The target was YqeC, a selenium-dependent hydroxylase accessory protein from Treponema primitia. Its binding site lay across helices, strands and a short loop, mixing hydrophobic side chains with charged ones.

Target sequence: MEDTLPIAEQMILIGATGRNAGKTVLATELIRLFKDDFTVIALKTTTVTQVGEPCPRGGKGCGACSISTPYVLEEEGISSGRDIPAECAGNCVASSAEKDTSRLLQAGAKRVFWLRSVKPSLAEGFSEFLKQIPPAALIIGESNSLREVVKPGCFIMVKAGEGEQVKPSAARVADLAQITVDSPITAERLKGVMAALNVSRDAGGRIQVRAEG

The starting design was a 92-residue minibinder: DLVRRLLRRLGRVSDENALVQMRFFFRQYLEDRDNAEDVIRELARIMRRAEDPRRVIQRAARRLMRDMNDDERREMRRFVRELEEEEERQRR

Predicted starting complex, target first:
């Protein structure tokens, strides 16, 4: 099963064991470091339960948690203006994702995408994303579930502090991590991540990411 | 010619990674002077992975210095001296 996954050699994929483990913190740090030498494109992935499901908090919702197709791929900065109900602010998928994608953009990503997908369609949605990305761009993605459908150039797992529950999605992919880093992401811990990363171009200008042992 | 092409590919790969690593570790060297020796040691370890570490270090430094003022260039030259000394020490 692992040996049959498509390979995205141009991607650094960041997973996390907990909700607040610092997945986006590490992503923003890496964007800041690589944007001076590479075009960096960021991807956030959100898995939704099913198509057409109403907002978990009631009503019609803002449309972020309820998708009418098996997946929706949006580029941030082009699609905005969703009305988020006050009872959802700060604690819903749409609010959390909007904060994360804004941080990725502010860190210097050239383009930032948000993929919302039901789990069975995640691979198809990611394939659509890749069609829009030149092979000369470095992809920095944040997702646990995406690792189940693609083999990135490097998969990094950010570990939450002691006492936090490990998310089921992280547990399924944790042993695939080529780099593991504890939260919070300190300067010393970031040095360890950088020492293990190798981002380069092949003869055709395609980005290749590897983990160094 | 194939060998020459492969060598250029290896150098290009090492040069680009070296550039990112030099940029990152140079900032650490400047910002955390109490740990400058550890920064140099770590970067030297990384650079030893290149086929020709000294060439890779010199090329990365030259590219970075293009956009630096005189004070920054002086600091980069000091950094490079310390880095090359440490790389040589680790190599033996």
């Amino acid at each position: 099963m692992e040996d049959t996954l498509p390979i995205a050699e141009q991607m650094i994929l960041i997973g996390a064991t907990g909700r607040n483990a610092g997945k986006t913190v590490l992503a923003t740090e890496l964007i800041r470091l690589f944007k001076d030498d590479f075009t960096v494109i960021a991807l956030k992935t959100t898995t939704v339960t099913q198509v057409g499901e109403p907002c978990p908090r009631g009503g019609k919702g803002c449309g972020a948690c309820s998708i009418s197709t098996p997946y929706v791929l949006e580029e941030e900065g082009i699609s905005s203006g969703r009305d988020i109900p006050a009872e959802c602010a700060g604690n819903c998928v749409a609010s959390s994702a909007e904060k994360d994608t804004s941080r990725l953009l502010q860190a210097g990503a050239k383009r930032v995408f948000w993929l919302r997908s039901v789990k069975p369609s995640l691979a198809e949605g990611f394939s659509e994303f890749l069609k829009q990305i030149p092979p000369a761009a470095l992809i920095i993605g944040e997702s646990n579930s995406l690792r189940e459908v693609v083999k990135p150039g490097c998969f990094i797992m950010v570990k939450a502090g002691e006492g936090e529950q490990v998310k089921p999605s992280a547990a399924r992919v944790a042993d695939l991590a080529q780099i593991t880093v504890d939260s919070p992401i300190t300067a010393e811990r970031l040095k360890g991540v950088m020492a293990a990363l190798n981002v380069s171009r092949d003869a055709g200008g395609r980005i290749q990411v590897r983990a160094e042992g | 010619d194939l060998v020459r092409r492969l060598l250029r590919r290896l150098g290009r790969v090492s040069d680009e990674n070296a550039l990112v690593q030099m940029r990152f570790f140079f900032r650490q060297y400047l910002e955390d002077r109490d740990n400058a020796e550890d920064v140099i040691r770590e970067l030297a370890r990384i650079m030893r992975r290149a086929e020709d570490p000294r060439r890779v270090i010199q090329r990365a430094a030259r590219r970075l210095m293009r956009d630096m003022n005189d004070d920054e260039r002086r600091e980069m030259r000091r950094f490079v001296r310390e880095l090359e000394e440490e790389e040589e020490r680790q190599r033996r």

The binder's second helix lay against target residues L33 to F38, L190 to M194 and L197 to R201, while its third helix reached A195 and E212. Nothing here was measured: all structures and effects on binding were computed predictions. Each mutant was made from, and compared with, the best design so far, called the working design.

## Mutant 1: V20E, R27Q

Binder V20 packed against target F34, D37 and F38, while R27 only grazed L33. The V20E, R27Q mutant looked like a large step backward in predicted binding. No reliable complex could be modelled. A carboxylate at position 20 would have faced aromatic rings and the like charge of D37, making V20E the likelier cause, although it was not tested alone.

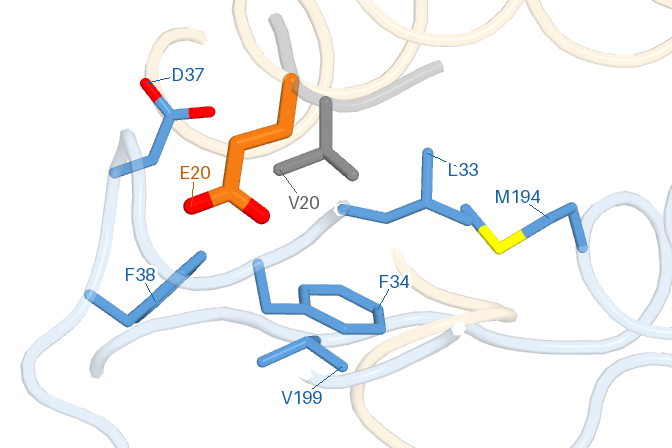
V20E overlaid on the earlier pose near target L33, F34, D37 and F38, with the old side chain gray, the new one orange and target residues blue. These views use one predicted model apiece and draw its polar contacts as dashes; the text follows the consensus of the predictions, so the two can differ.

## Mutant 2: R9E, E16K, F24L, E42K

In the binder, R9 had no steady contact, E16 formed a salt bridge with target R201, F24 rested against L33, L190, K191 and M194, and E42 touched A195. After R9E, E16K, F24L and E42K, the modelled interface was much less stable, and the binder had no well-defined position. Leucine may have underfilled the space held by the ring of F24, but three simultaneous charge reversals obscured its share.

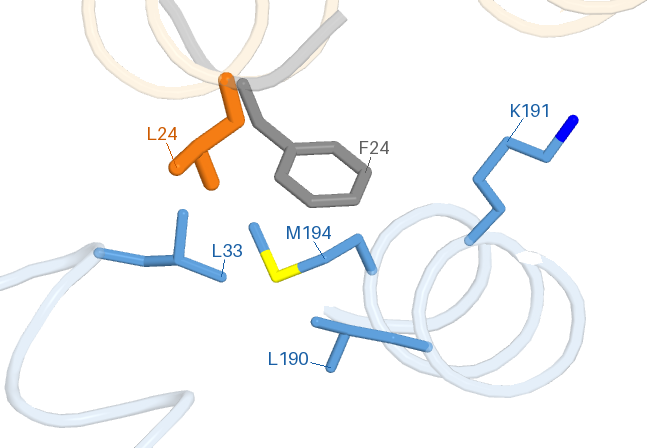
F24L overlaid on the earlier pose, with target L33, L190, K191 and M194.

## Mutant 3: E16W, R23Y, F25Q, R27K

Binder E16 and R23 paired with target R201 and D37, respectively; F25 lay against K191, and R27 brushed L33. Together, E16W, R23Y, F25Q and R27K were predicted to be highly detrimental to binding. No trustworthy pose emerged. Removing both ion pairs along with an aromatic contact may have cost too much at once.

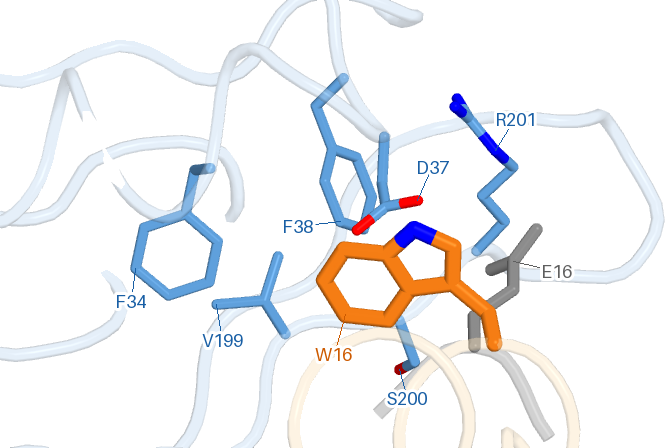
E16W overlaid on the earlier pose, with target residues including D37, F38 and R201.

## Mutant 4: E16K, N17Y, F24L, R49Y

Here E16K and F24L, at the binder's contacts with target R201 and the L33/M194 patch, were joined by N17Y and R49Y. Binder N17 had touched N198 and hydrogen-bonded to the V199 backbone; R49 had bonded to the A195 backbone and touched E212. Following these mutations, the complex showed severely impaired binding in the prediction. With no dependable pose, the cause remained open, though the tyrosines may have fitted poorly where more flexible polar side chains had reached the target's main chain.

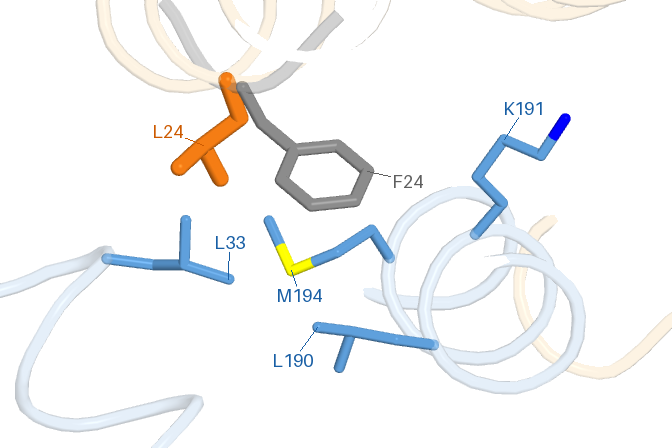
F24L from this mutant overlaid on the earlier pose, beside target L33, L190, K191 and M194.

## Mutant 5: F24Q

Binder F24 alone was changed, at its seat among target L33, L190, K191 and M194. The predicted effect of F24Q was to weaken binding greatly. This single mutation was enough to leave no credible complex. The leucines, the methionine and the hydrocarbon stem of the lysine offered a nonpolar surface that probably suited a flat ring far better than a polar amide. The result also made F24L a stronger suspect in the earlier mutants.

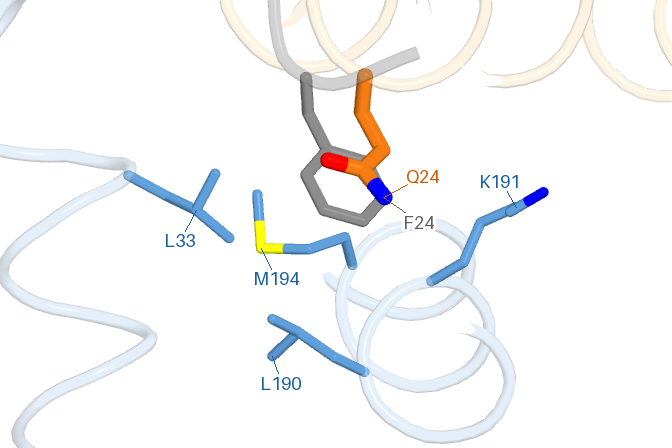
F24Q with target L33, L190, K191 and M194.

## Mutant 6: L19Y, V20Y, F24L, I46W

Binder L19 touched target D37, V20 sat against F34, D37 and F38, F24 covered the L33/M194 patch, and I46 met A195. The L19Y, V20Y, F24L, I46W mutant appeared far worse in predicted binding, and no convincing arrangement was found. All the new residues had hydrophobic character, so shape was the likelier problem: large rings replaced compact side chains while position 24 lost its ring.

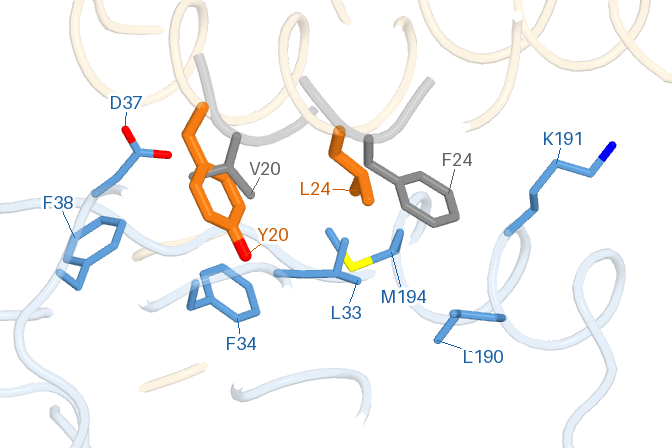
V20Y and F24L overlaid on the earlier pose, with target residues including L33, F34, F38 and M194.

## Mutant 7: V13I, L19R

Binder V13, in the loop before the second helix, barely reached target N198, and L19 leaned on D37. After V13I and L19R, the interface was predicted to be much more stable. I13 remained marginal, whereas R19 kept the packing against D37 and added a salt bridge to it. Elsewhere, binder V20 gained contact with L33, and R49 bonded to the L197 backbone. N17 now packed against V199, giving up its hydrogen bond there and its contact with N198.

Placing a positive charge beside an aspartate was the most plausible source of the gain, though neither mutation was isolated. Both were carried into the working design.

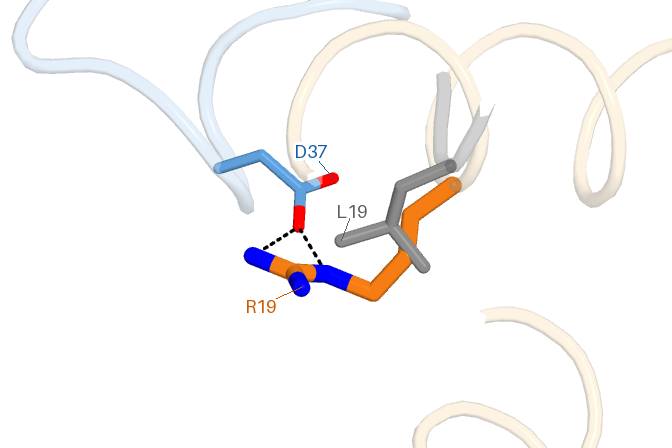
L19R with target D37.

## Mutant 8: Q21I

Binder Q21 lay against target M194 and hydrogen-bonded to its backbone. Relative to the working design, Q21I was computed to be detrimental to binding. I21 hardly touched M194. Binder N17 gained a hydrogen bond to N198, but E42 lost contact with A195 and R49 lost its bond to L197. A branched hydrocarbon was probably a poor match for this spot, where the target presented polar backbone as well as a methionine side chain.

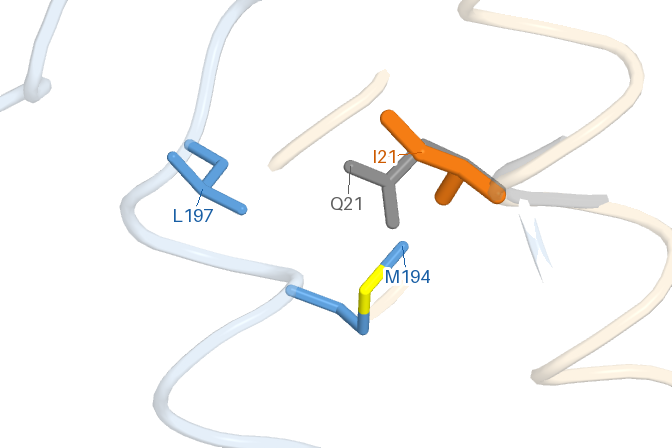
Q21I with target M194 and L197.

## Mutant 9: N17I, I46L

Binder N17 rested on target V199, and I46 on A195. Following N17I and I46L, the complex showed weaker predicted binding. I17 reached F34 as well as V199, L46 still met A195, and R49 gained a salt bridge with E212. However, binder S14 lost its hydrogen bond to the V199 backbone and its contact with S200, and Q21 stopped packing against M194. The rigid branching of isoleucine may have displaced its neighbours, although I46L could also have been responsible.

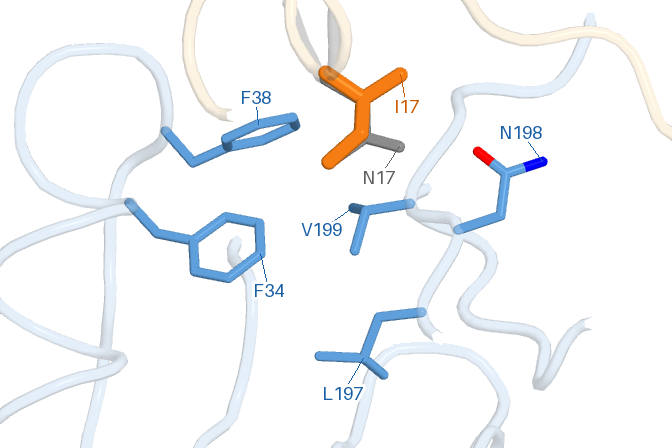
N17I with target F34, F38, L197, N198 and V199.

## Mutant 10: L10E, R12T, E16Y, F24W

Binder L10 skimmed the target around S200 and R210, and R12 lay loosely near N198 and S200. E16 packed against F38 and paired with R201, while F24 held the L33/M194 patch. The combined effect of L10E, R12T, E16Y and F24W was to weaken predicted binding sharply, leaving the binder's placement unresolved. Tryptophan may have been too large for the space at position 24, but the accompanying mutations prevented a firm conclusion.

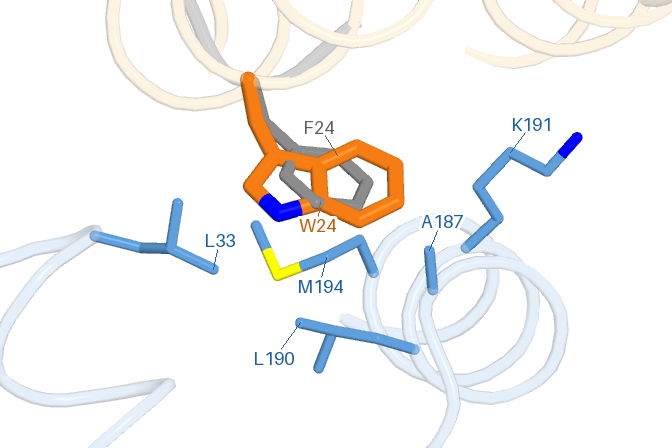
F24W overlaid on the earlier pose, with target L33, A187, L190, K191 and M194.

## Mutant 11: S14H, Q21W, R23L, R49I

Binder S14, Q21 and R49 hydrogen-bonded to the target backbone, at V199, M194 and A195/L197 respectively, and R23 paired with D37. The S14H, Q21W, R23L, R49I mutant looked like a major setback for predicted binding. It yielded no reliable pose. Leucine and isoleucine could not reproduce the polar interactions of the arginines, and the new rings may have crowded the target's main chain.

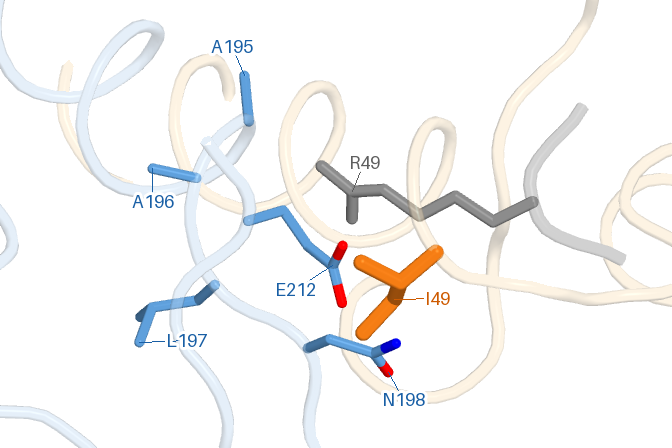
R49I overlaid on the earlier pose, with target A195, A196, L197, N198 and E212.

## Mutant 12: G11R, I13L, E16R, E42R

In the binder loop, the backbone of G11 bonded to target N198, which I13 just brushed; E16 met F38 and R201, and E42 touched A195. After G11R, I13L, E16R and E42R, the computed interface was far less stable, with no secure pose. Replacing glycine may have strained the loop, and the added positive charges may have been unwelcome near target R201 and K191. These possibilities could not be separated.

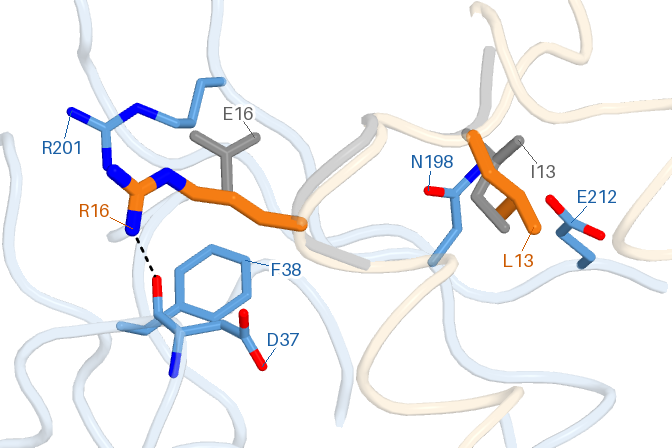
E16R and I13L, with target D37, F38, N198, R201 and E212.

## Mutant 13: N17M

Binder N17, which packed against target V199, was this time changed alone. N17M was predicted to benefit binding. M17 spread across F34, L197, N198 and V199, although binder S14 lost contact with S200 and R49 lost its bond to L197. A flexible, unbranched nonpolar chain could probably follow this surface in a way that the stiffer isoleucine and tyrosine, tried earlier in combinations, could not. N17M entered the working design.

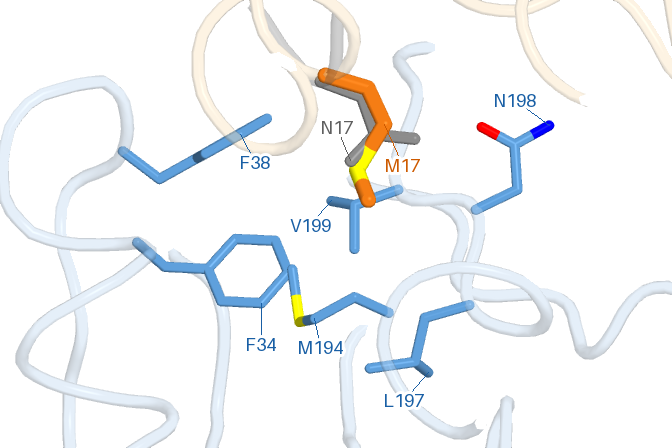
N17M with target F34, F38, M194, L197, N198 and V199.

## Mutant 14: R12A

Binder R12 hydrogen-bonded to target N198 through its backbone. Following R12A, predicted binding was essentially unchanged. A12 only grazed N198, while binder L10 gained a backbone hydrogen bond to R210. The arginine side chain apparently contributed little, and one main-chain contact may have made up for another. The mutation was not retained.

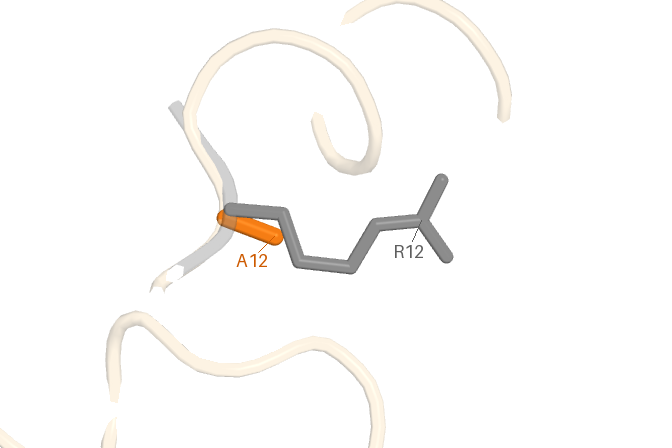
R12A, with no target residue near enough to be drawn.

## Mutant 15: L10A, R12E, E16K, D38F

Binder L10 lightly touched target N198, the R12 backbone bonded to it, E16 met F38 and R201, and D38 had no steady partner. The predicted effect of L10A, R12E, E16K and D38F was to leave binding about as it was. E12 kept the backbone bond, A10 and the new binder F38 made only glancing contacts, and binder Q28 reached K191. K16 lost the salt bridge but packed against target D37 and F38.

The pairing with R201 therefore seemed dispensable in this setting, perhaps because lysine found an acidic neighbour instead. This cast doubt on E16K as the main cause of the losses in mutants 2 and 4. The working design was kept.

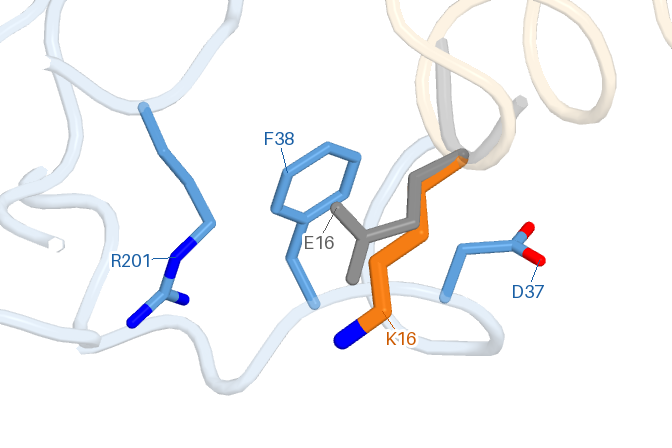
E16K with target D37, F38 and R201.

## Mutant 16: Q21N, F25Y, L30R, N35Q

Binder Q21 bonded to the backbone of target M194, and F25 lay on K191; L30 and N35 had no steady target contacts. The Q21N, F25Y, L30R, N35Q mutant looked like an improvement in predicted binding. Y25 still lay on K191, N21 scarcely touched M194, and R30 and Q35 stayed clear of the target. In the first helix, binder L6 gained contact with E212, and L10 with A196 and L197. Meanwhile M17 lost L197 and N198, and I46 lost A195.

The mutated residues' own contacts did not explain the gain, which may have come from closer seating of the first helix. Because the hydrogen bond at position 21 was lost here too, its loss was probably not the whole explanation for Q21I. All four mutations were kept.

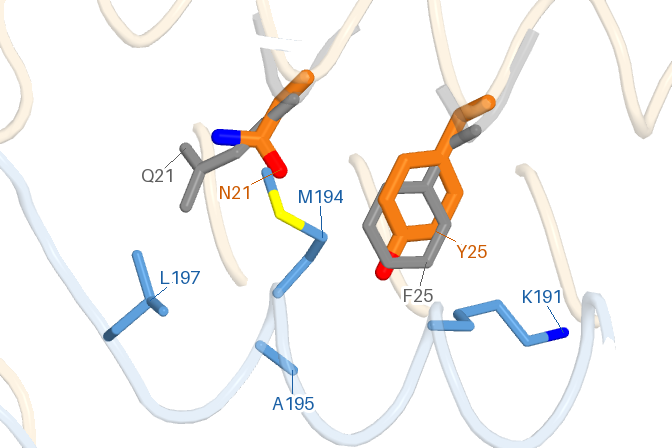
F25Y and Q21N, with target K191, M194, A195 and L197.

## The resulting design and its site

Mutant 16 was the best design overall, with a confidently modelled interface and far better predicted binding than the start. It carried V13I, N17M, L19R, Q21N, F25Y, L30R and N35Q.

Final sequence: DLVRRLLRRLGRISDEMARVNMRFYFRQYREDRDQAEDVIRELARIMRRAEDPRRVIQRAARRLMRDMNDDERREMRRFVRELEEEEERQRR

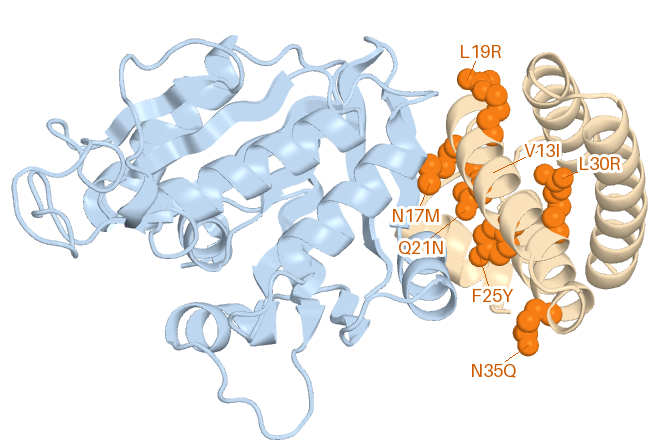
The whole final complex, with the target pale blue, the binder pale orange and side chains that differ from the start as orange spheres.

The predictions favored a nonpolar centre on the binder's second helix: phenylalanine at 24 against target L33, L190, K191 and M194, compact valine at 20 against F34 and F38, and flexible methionine at 17 against F34 and V199. Around it, they favored arginines at 19 and 23 facing the acidic D36/D37 loop, an aromatic ring at 25 over K191, and a polar amide at 21. In the final model, binder L10 also packed along the target's strands, and R5, E16 and E42 paired with E212, R201 and K191, although E42 also lay near the like charge of E188. Positions 12 and 16 allowed some substitution.

The predictions argued against glutamine at 24 and isoleucine at 21, each tested alone. Less certainly, since the evidence came from combined mutations, they disfavored leucine or tryptophan at 24, charge or bulk at 20, stiff side chains at 17, and removal of the positive charge at 23.